# Design review: a minibinder for a Bacillota peptidase A2 domain-containing protein

The site on this peptidase A2 domain-containing protein from Bacillota poses a mixed chemical problem. Hydrophobic side chains from loops and strands lie among acidic residues and a basic strand with an accessible backbone edge. A binder has to cover the nonpolar surface while accommodating both kinds of charge.

Target sequence: MKIRLENGLPIVSLRIEYRDKKIELDNVLIDTGSSNTIIDADLAGDVGIEIDPIKGKAKRMYGVGGESELCYEQPVSRLKIDSKILEEFRLQLGITRETYGFDAILGSDYFISQKSIIDYKTYSIK

Starting minibinder, 64 residues: RRRREEEEFRRLVARLRSMSGSDAVREIFRLMDEVEAALPANGINPPSDEYTPSEMLRIVEELQ

A model of the two together, with the target as the first chain:
Amino acid sequence: MKIRLENGLPIVSLRIEYRDKKIELDNVLIDTGSSNTIIDADLAGDVGIEIDPIKGKAKRMYGVGGESELCYEQPVSRLKIDSKILEEFRLQLGITRETYGFDAILGSDYFISQKSIIDYKTYSIK
Amino acid sequence: RRRREEEEFRRLVARLRSMSGSDAVREIFRLMDEVEAALPANGINPPSDEYTPSEMLRIVEELQ
């Protein structure tokens, strides 16, 4: 992945593949301050990742300064992000386009599970 | 009681599946807000920090 700086924020474009569908996301925030990866719920639906009313869970997440937001987290099998296949991944679904203007947020869970390197010298994710 | 809870859950599932992803998430968040209001209003410490839709529905129905 190549990193672009937009208003000082690290932004990438990536492809999501799930089953027989794929979607390109052009406005994805890299955020190691987030423990979780979030995909906009409408964009997830476009690639066939639907709300799971049985296995999904809602919880309140607290940020720095005590602010909180609700999230909805569900297991997703064989989610492909670019060339990386996540066999079992706890994905959060949110309203990130309306709330923050991002298609998705790649959190620490992605980088830890994939052993990826965020390289600000070369503006790339390895 | 179980039959009634199962029927209400099936209706919730059908409703969520008829919505866009963002609308379904908003509906789930409204239900979670109801849970977080109902527990302290009834003097109950939250039994968990996360809930499935089935658990949220059960809490809201039992504490009305």
């Amino acid at each position: 992945m190549k990193i672009r700086l937009e208003n000082g924020l690290p932004i990438v474009s990536l492809r999501i593949e799930y089953r027989d569908k794929k979607i390109e996301l052009d406005n994805v925030l890299i955020d190691t301050g987030s423990s979780n990866t979030i995909i906009d719920a409408d964009l997830a639906g476009d690639v066939g990742i639907e709300i799971d009313p049985i296995k999904g869970k809602a919880k309140r997440m607290y940020g720095v300064g005590g602010e909180s937001e609700l999230c909805y987290e569900q297991p997703v099998s064989r989610l492909k992000i670019d060339s990386k296949i996540l066999e079992e991944f706890r994905l959060q679904l949110g309203i990130t386009r309306e709330t923050y203007g991002f298609d998705a947020i790649l959190g620490s869970d992605y980088f830890i599970s994939q052993k990826s390197i965020i390289d600000y010298k070369t503006y790339s994710i390895k | 009681r179980r039959r009634r809870e199962e029927e209400e859950f099936r209706r919730l599932v059908a409703r969520l599946r008829s919505m866009s992803g963002s609308d379904a998430v908003r509906e789930i968040f409204r239900l979670m807000d109801e849970v977080e209001a109902a527990l302290p209003a009834n003097g109950i410490n939250p039994p968990s920090d996360e809930y499935t839709p089935s658990e949220m529905l059960r809490i809201v129905e039992e504490l009305q």

The structures and binding outcomes here are all predictions, with no measurements behind them. Each design alters the parent sequence, meaning the best one found up to that point.

## The strand edge and its surroundings

The M56Y variant is likely to bind far less avidly than the parent sequence. Binder Met56, in helix 3, rests against target Ala58, as does the tyrosine. The contacts do not explain the loss, though a rigid ring may fit less well than a flexible chain. Met56 stays.

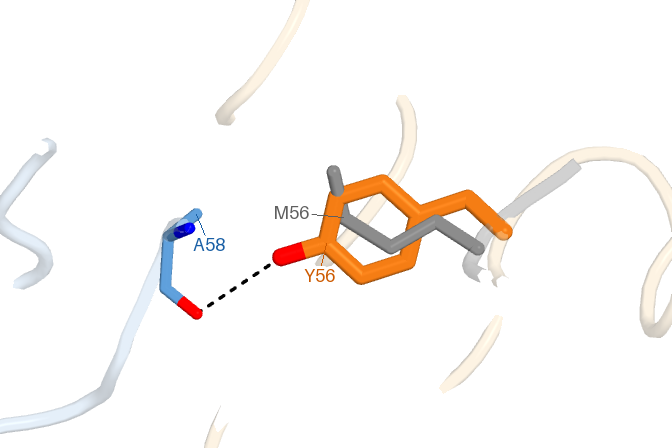
M56Y beside target Ala58, with the old side chain gray, the new one orange and the target blue. Here and below, any dashes link polar atoms that lie close in one sampled model; some don't hold up in repeat predictions, and the text doesn't count them.

For A24I/Y51W, predicted affinity declines, and the pair is dropped. Binder position 24, in helix 2, still meets target Ile51, and loop position 51 keeps its backbone hydrogen bond to target Ala58. Target Pro53 loses binder Val13 but gains a hydrogen bond from binder Ser54. Added bulk at either position may shift the fit.

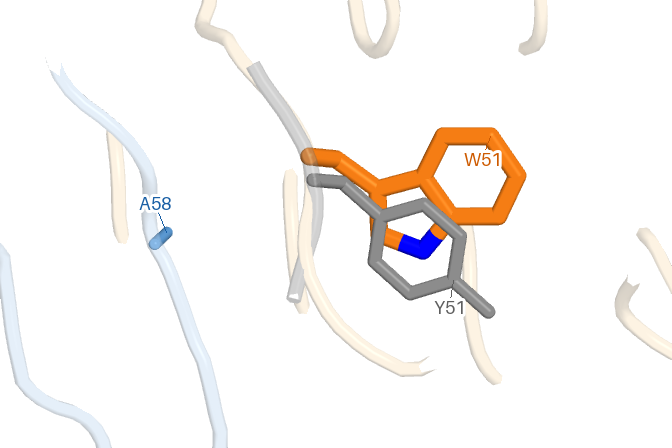
Y51W beside target Ala58.

The modelled interaction between the target and the D33F variant is essentially unaffected. Binder position 33, in helix 2, trades a salt bridge with target Arg60 for nonpolar contact with target Leu70. The exchange seems about even, and Asp33 is retained.

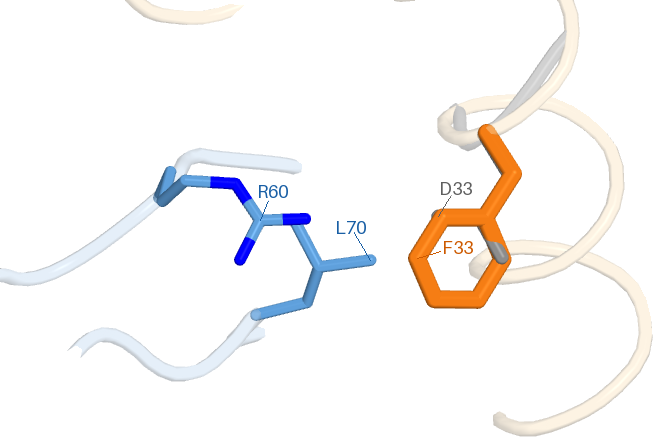
D33F with target Arg60 and Leu70.

In the predictions, E50K appears to compromise binding severely. Binder Glu50 lies in a loop against target Lys57 and Lys59, forming a salt bridge with Lys57. Lysine pairs with target Glu73 instead, but brings positive charge near target Lys59 and Arg90, and helix 2 loses some packing. Repulsion is a plausible cause, and Glu50 stays.

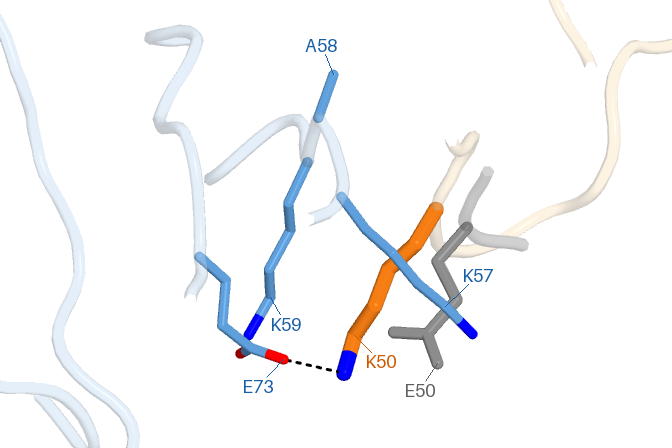
E50K with target Lys57, Ala58, Lys59 and Glu73.

With R17F/T52Q, predicted binding holds. In helix 1, binder Arg17 only grazes target Pro53, whereas phenylalanine lies against target Glu50 and Pro53. In the binder loop, Gln52 keeps threonine's contact with target Lys57 and adds a hydrogen bond to the backbone of target Ile54. These additions bring no clear benefit and are not kept.

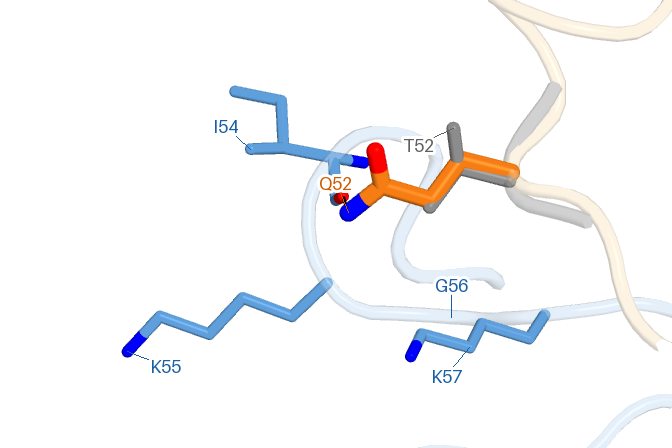
T52Q with target Ile54, Lys55, Gly56 and Lys57.

Introducing Y51L/M56F sharply lowers predicted affinity, so neither change is adopted. Both binder positions keep their contacts with target Ala58, while binder Val25 loses target Leu93. The result echoes M56Y and suggests that rings are a poor fit at position 56, although Y51L may contribute.

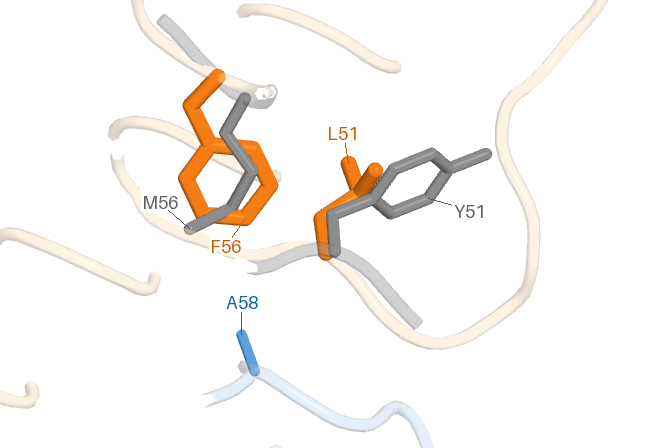
Y51L/M56F around target Ala58.

## The hydrophobic patch and the Asp42 rim of the target

The A24L/F29L variant is expected to bind much less avidly than the parent sequence and is set aside. In helix 2, Leu24 still touches target Ile51, and Leu29 still touches target Leu70 and Cys71. Elsewhere, binder Val13 parts from target Pro53, and binder Pro53 from target Tyr72. Redistributing bulk along the helix may disturb how the binder sits.

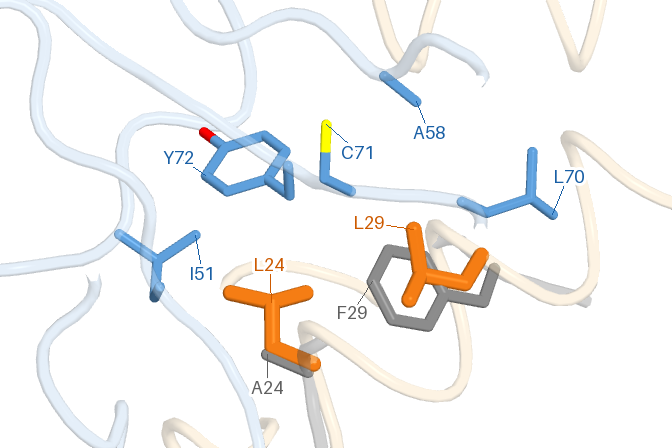
A24L/F29L with target Ile51, Ala58, Leu70, Cys71 and Tyr72.

For Y51F/P53E, computed affinity declines steeply. Binder Phe51 preserves the backbone bond to target Ala58. Binder Glu53 keeps proline's contacts with target Pro53 and Tyr72 and even hydrogen-bonds to the latter. Partly burying a charge, or losing proline's rigidity in helix 3, could outweigh that bond, but the changes are not separated. Both are discarded.

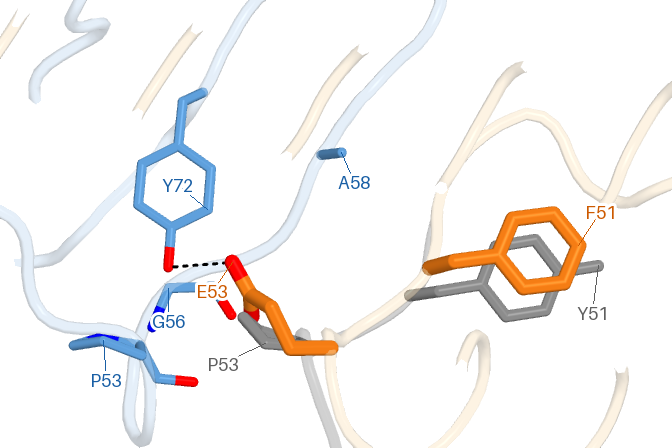
Y51F/P53E with target Pro53, Gly56, Ala58 and Tyr72.

The predicted interaction with the target benefits from V25A, and this design becomes the parent sequence. Binder Val25, in helix 2, presses against target Leu93 and Ile95, whereas alanine only brushes target Ala41 and Ile51. New contacts form elsewhere: binder Phe9 with target Pro53, binder Ile28 with target Ile51, and a hydrogen bond from binder Ser20 to target Asp42. The smaller side chain may let its neighbors settle closer.

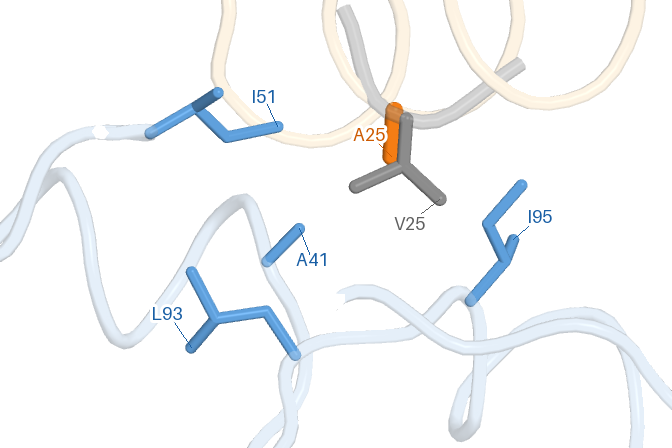
V25A with target Ala41, Ile51, Leu93 and Ile95.

S20T/A24Q appears neutral for modelled binding and is not carried forward. In the binder loop, Thr20 loses serine's hydrogen bond to target Asp42, and binder Gly21 loses its backbone bond there too. Gln24 touches target Ile51 as alanine does. These polar bonds may be worth little, since water can replace them, or the glutamine may compensate.

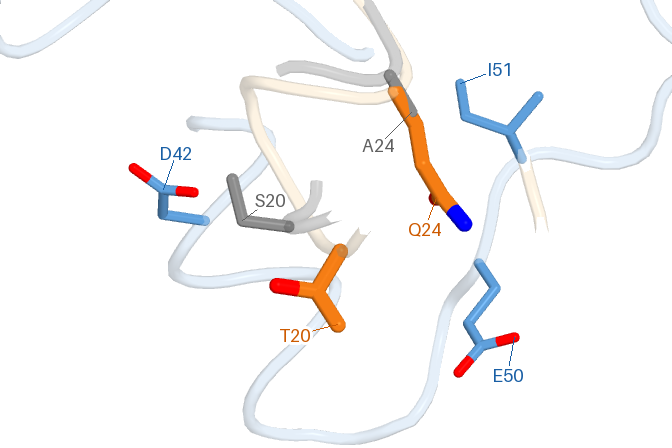
S20T/A24Q with target Asp42, Glu50 and Ile51.

## The faces of binder helices 1 and 2

With V13T/M32V, predicted binding worsens, and the parent sequence stands. Binder Thr13 still meets target Pro53, but brings a hydroxyl to a nonpolar contact. Binder Met32 spans target Ala58 and Leu70, whereas valine reaches only Leu70. Binder Thr52 and Met56 also lose their hold on the target strand. Either added polarity or shorter reach could be responsible.

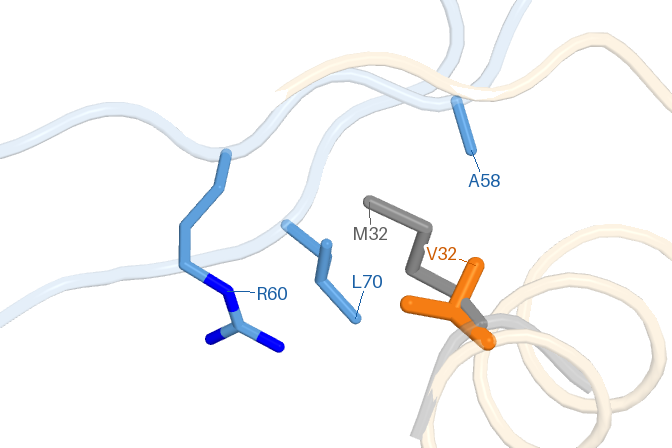
M32V with target Ala58, Arg60 and Leu70.

Introducing R26Q/Y51E lowers the expected affinity, and the pair is rejected. Binder Gln26 stays against target Ile95 but lacks arginine's salt bridge to target Glu98. Binder Glu51 keeps the backbone bond to target Ala58 while replacing a ring with a charge, and binder Ile28 and Phe29 lose some packing. This design alone cannot divide the cost between the changes.

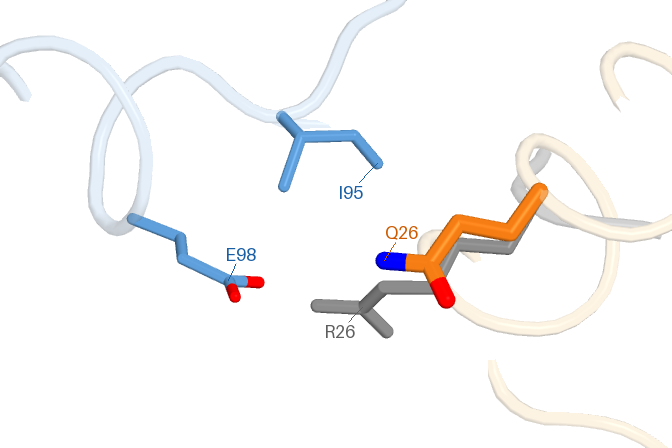
R26Q with target Ile95 and Glu98.

The F9I/A25K variant is predicted to bind far less avidly than the parent sequence. Binder Phe9 covers target Pro53 and Ile54, while isoleucine makes no lasting contact. Binder position 25 remains in only glancing contact, now holding a charge near the nonpolar target Ala41 and Leu93, and binder Ser20 and Gly21 release target Asp42. Both changes plausibly hurt, and neither is kept.

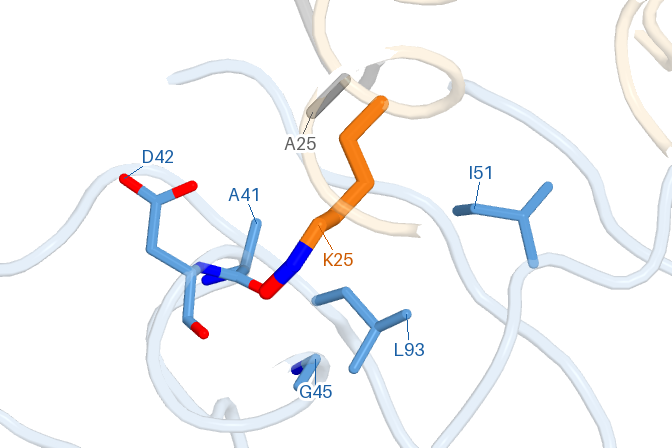
A25K with target Ala41, Asp42, Gly45, Ile51 and Leu93.

For F29K/M32A, modelled affinity falls steeply. Binder Phe29 lies across target Leu70, Cys71, Tyr72 and Ile95, whereas lysine merely skims Glu69 and Leu70. Binder Ala32 keeps target Leu70 but loses Ala58, and binder Asp33 loses its salt bridge to target Arg60. Together the changes probably strip too much hydrophobic cover, and both are dropped.

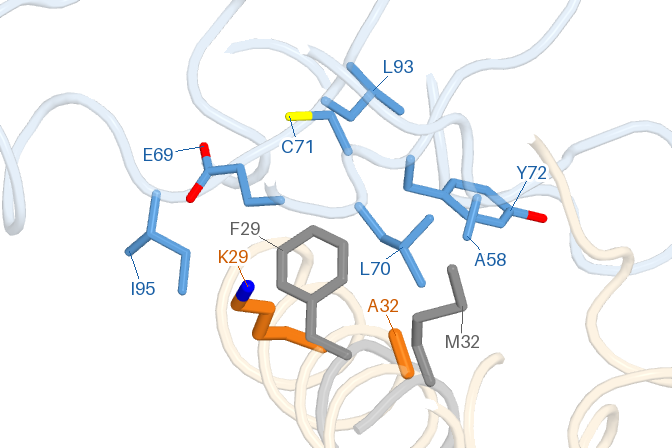
F29K/M32A with target Ala58, Glu69, Leu70, Cys71, Tyr72, Leu93 and Ile95.

## The charged margins at target Arg60 and Glu98

The computed interaction benefits from R1S/D49N, and both changes enter the parent sequence. Binder position 1 has no persistent target contact before or after. At loop position 49, asparagine keeps aspartate's backbone-to-backbone bond with target Arg60 and adds a hydrogen bond to that residue's backbone. Binder Leu16 also meets target Pro53. An amide can donate a hydrogen bond where a carboxylate cannot, which may explain the gain, but D49N is not tested apart from R1S.

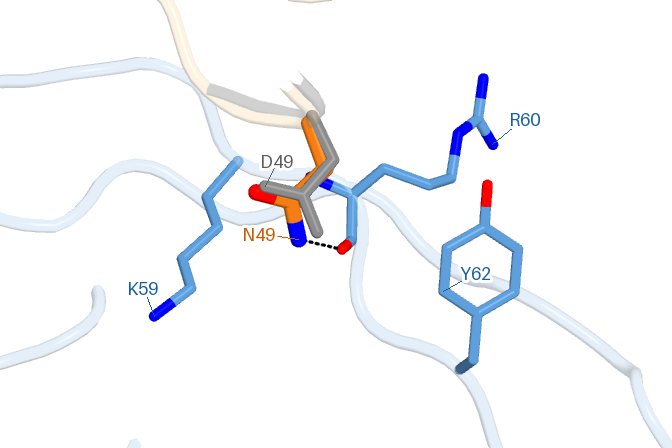
D49N with target Lys59, Arg60 and Tyr62.

R26I appears neutral for predicted binding, so Arg26 remains. Isoleucine at this helix 2 position keeps the contact with target Ile95 and gives up the salt bridge to target Glu98. The bridge therefore seems dispensable when a hydrophobic side chain takes over. The R26Q/Y51E loss may instead reflect Glu51, or poorer packing by glutamine.

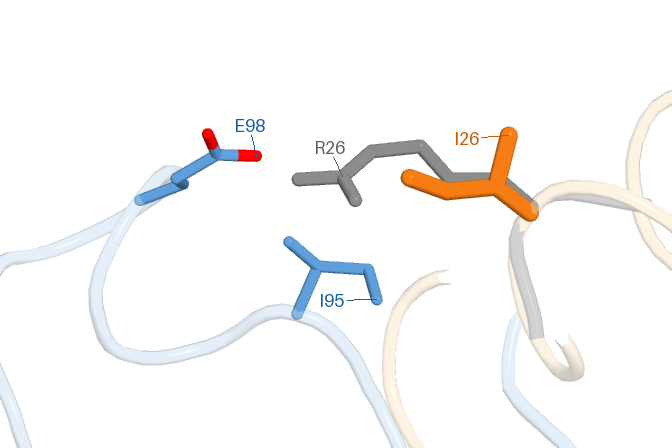
R26I with target Ile95 and Glu98.

## The whole interface

The best design carries R1S/V25A/D49N. It is predicted to bind far better than the starting sequence, and its interface is modelled with confidence.

Final sequence: SRRREEEEFRRLVARLRSMSGSDAAREIFRLMDEVEAALPANGINPPSNEYTPSEMLRIVEELQ

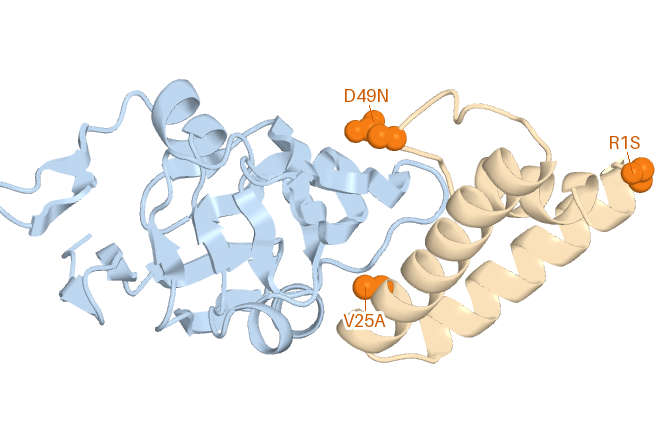
The final complex, with the target pale blue, the binder pale orange and the R1S/V25A/D49N side chains as orange spheres.

The predictions favor a closely fitted hydrophobic face. Binder Phe9, Val13 and Leu16 gather around target Pro53, while binder Ile28, Phe29 and Met32 cover the patch around target Leu70 and Tyr72. Beside them, binder position 25 does better with small alanine than with valine. Designs that shrink or add polarity at binder positions 9, 13, 29 and 32, or replace binder Pro53, fare worse, though all of that evidence comes from paired changes.

Along the target's basic strand, the predictions favor backbone pairing through binder Asn49 and Tyr51, an acidic side chain at 50 and flexible methionine at 56. Binder positions 26 and 33 can each trade a salt bridge for a hydrophobic side chain, and the hydrogen bonds to target Asp42 seem to allow some variation. The clearest things to avoid are positive charge at binder position 50 and an aromatic ring at 56.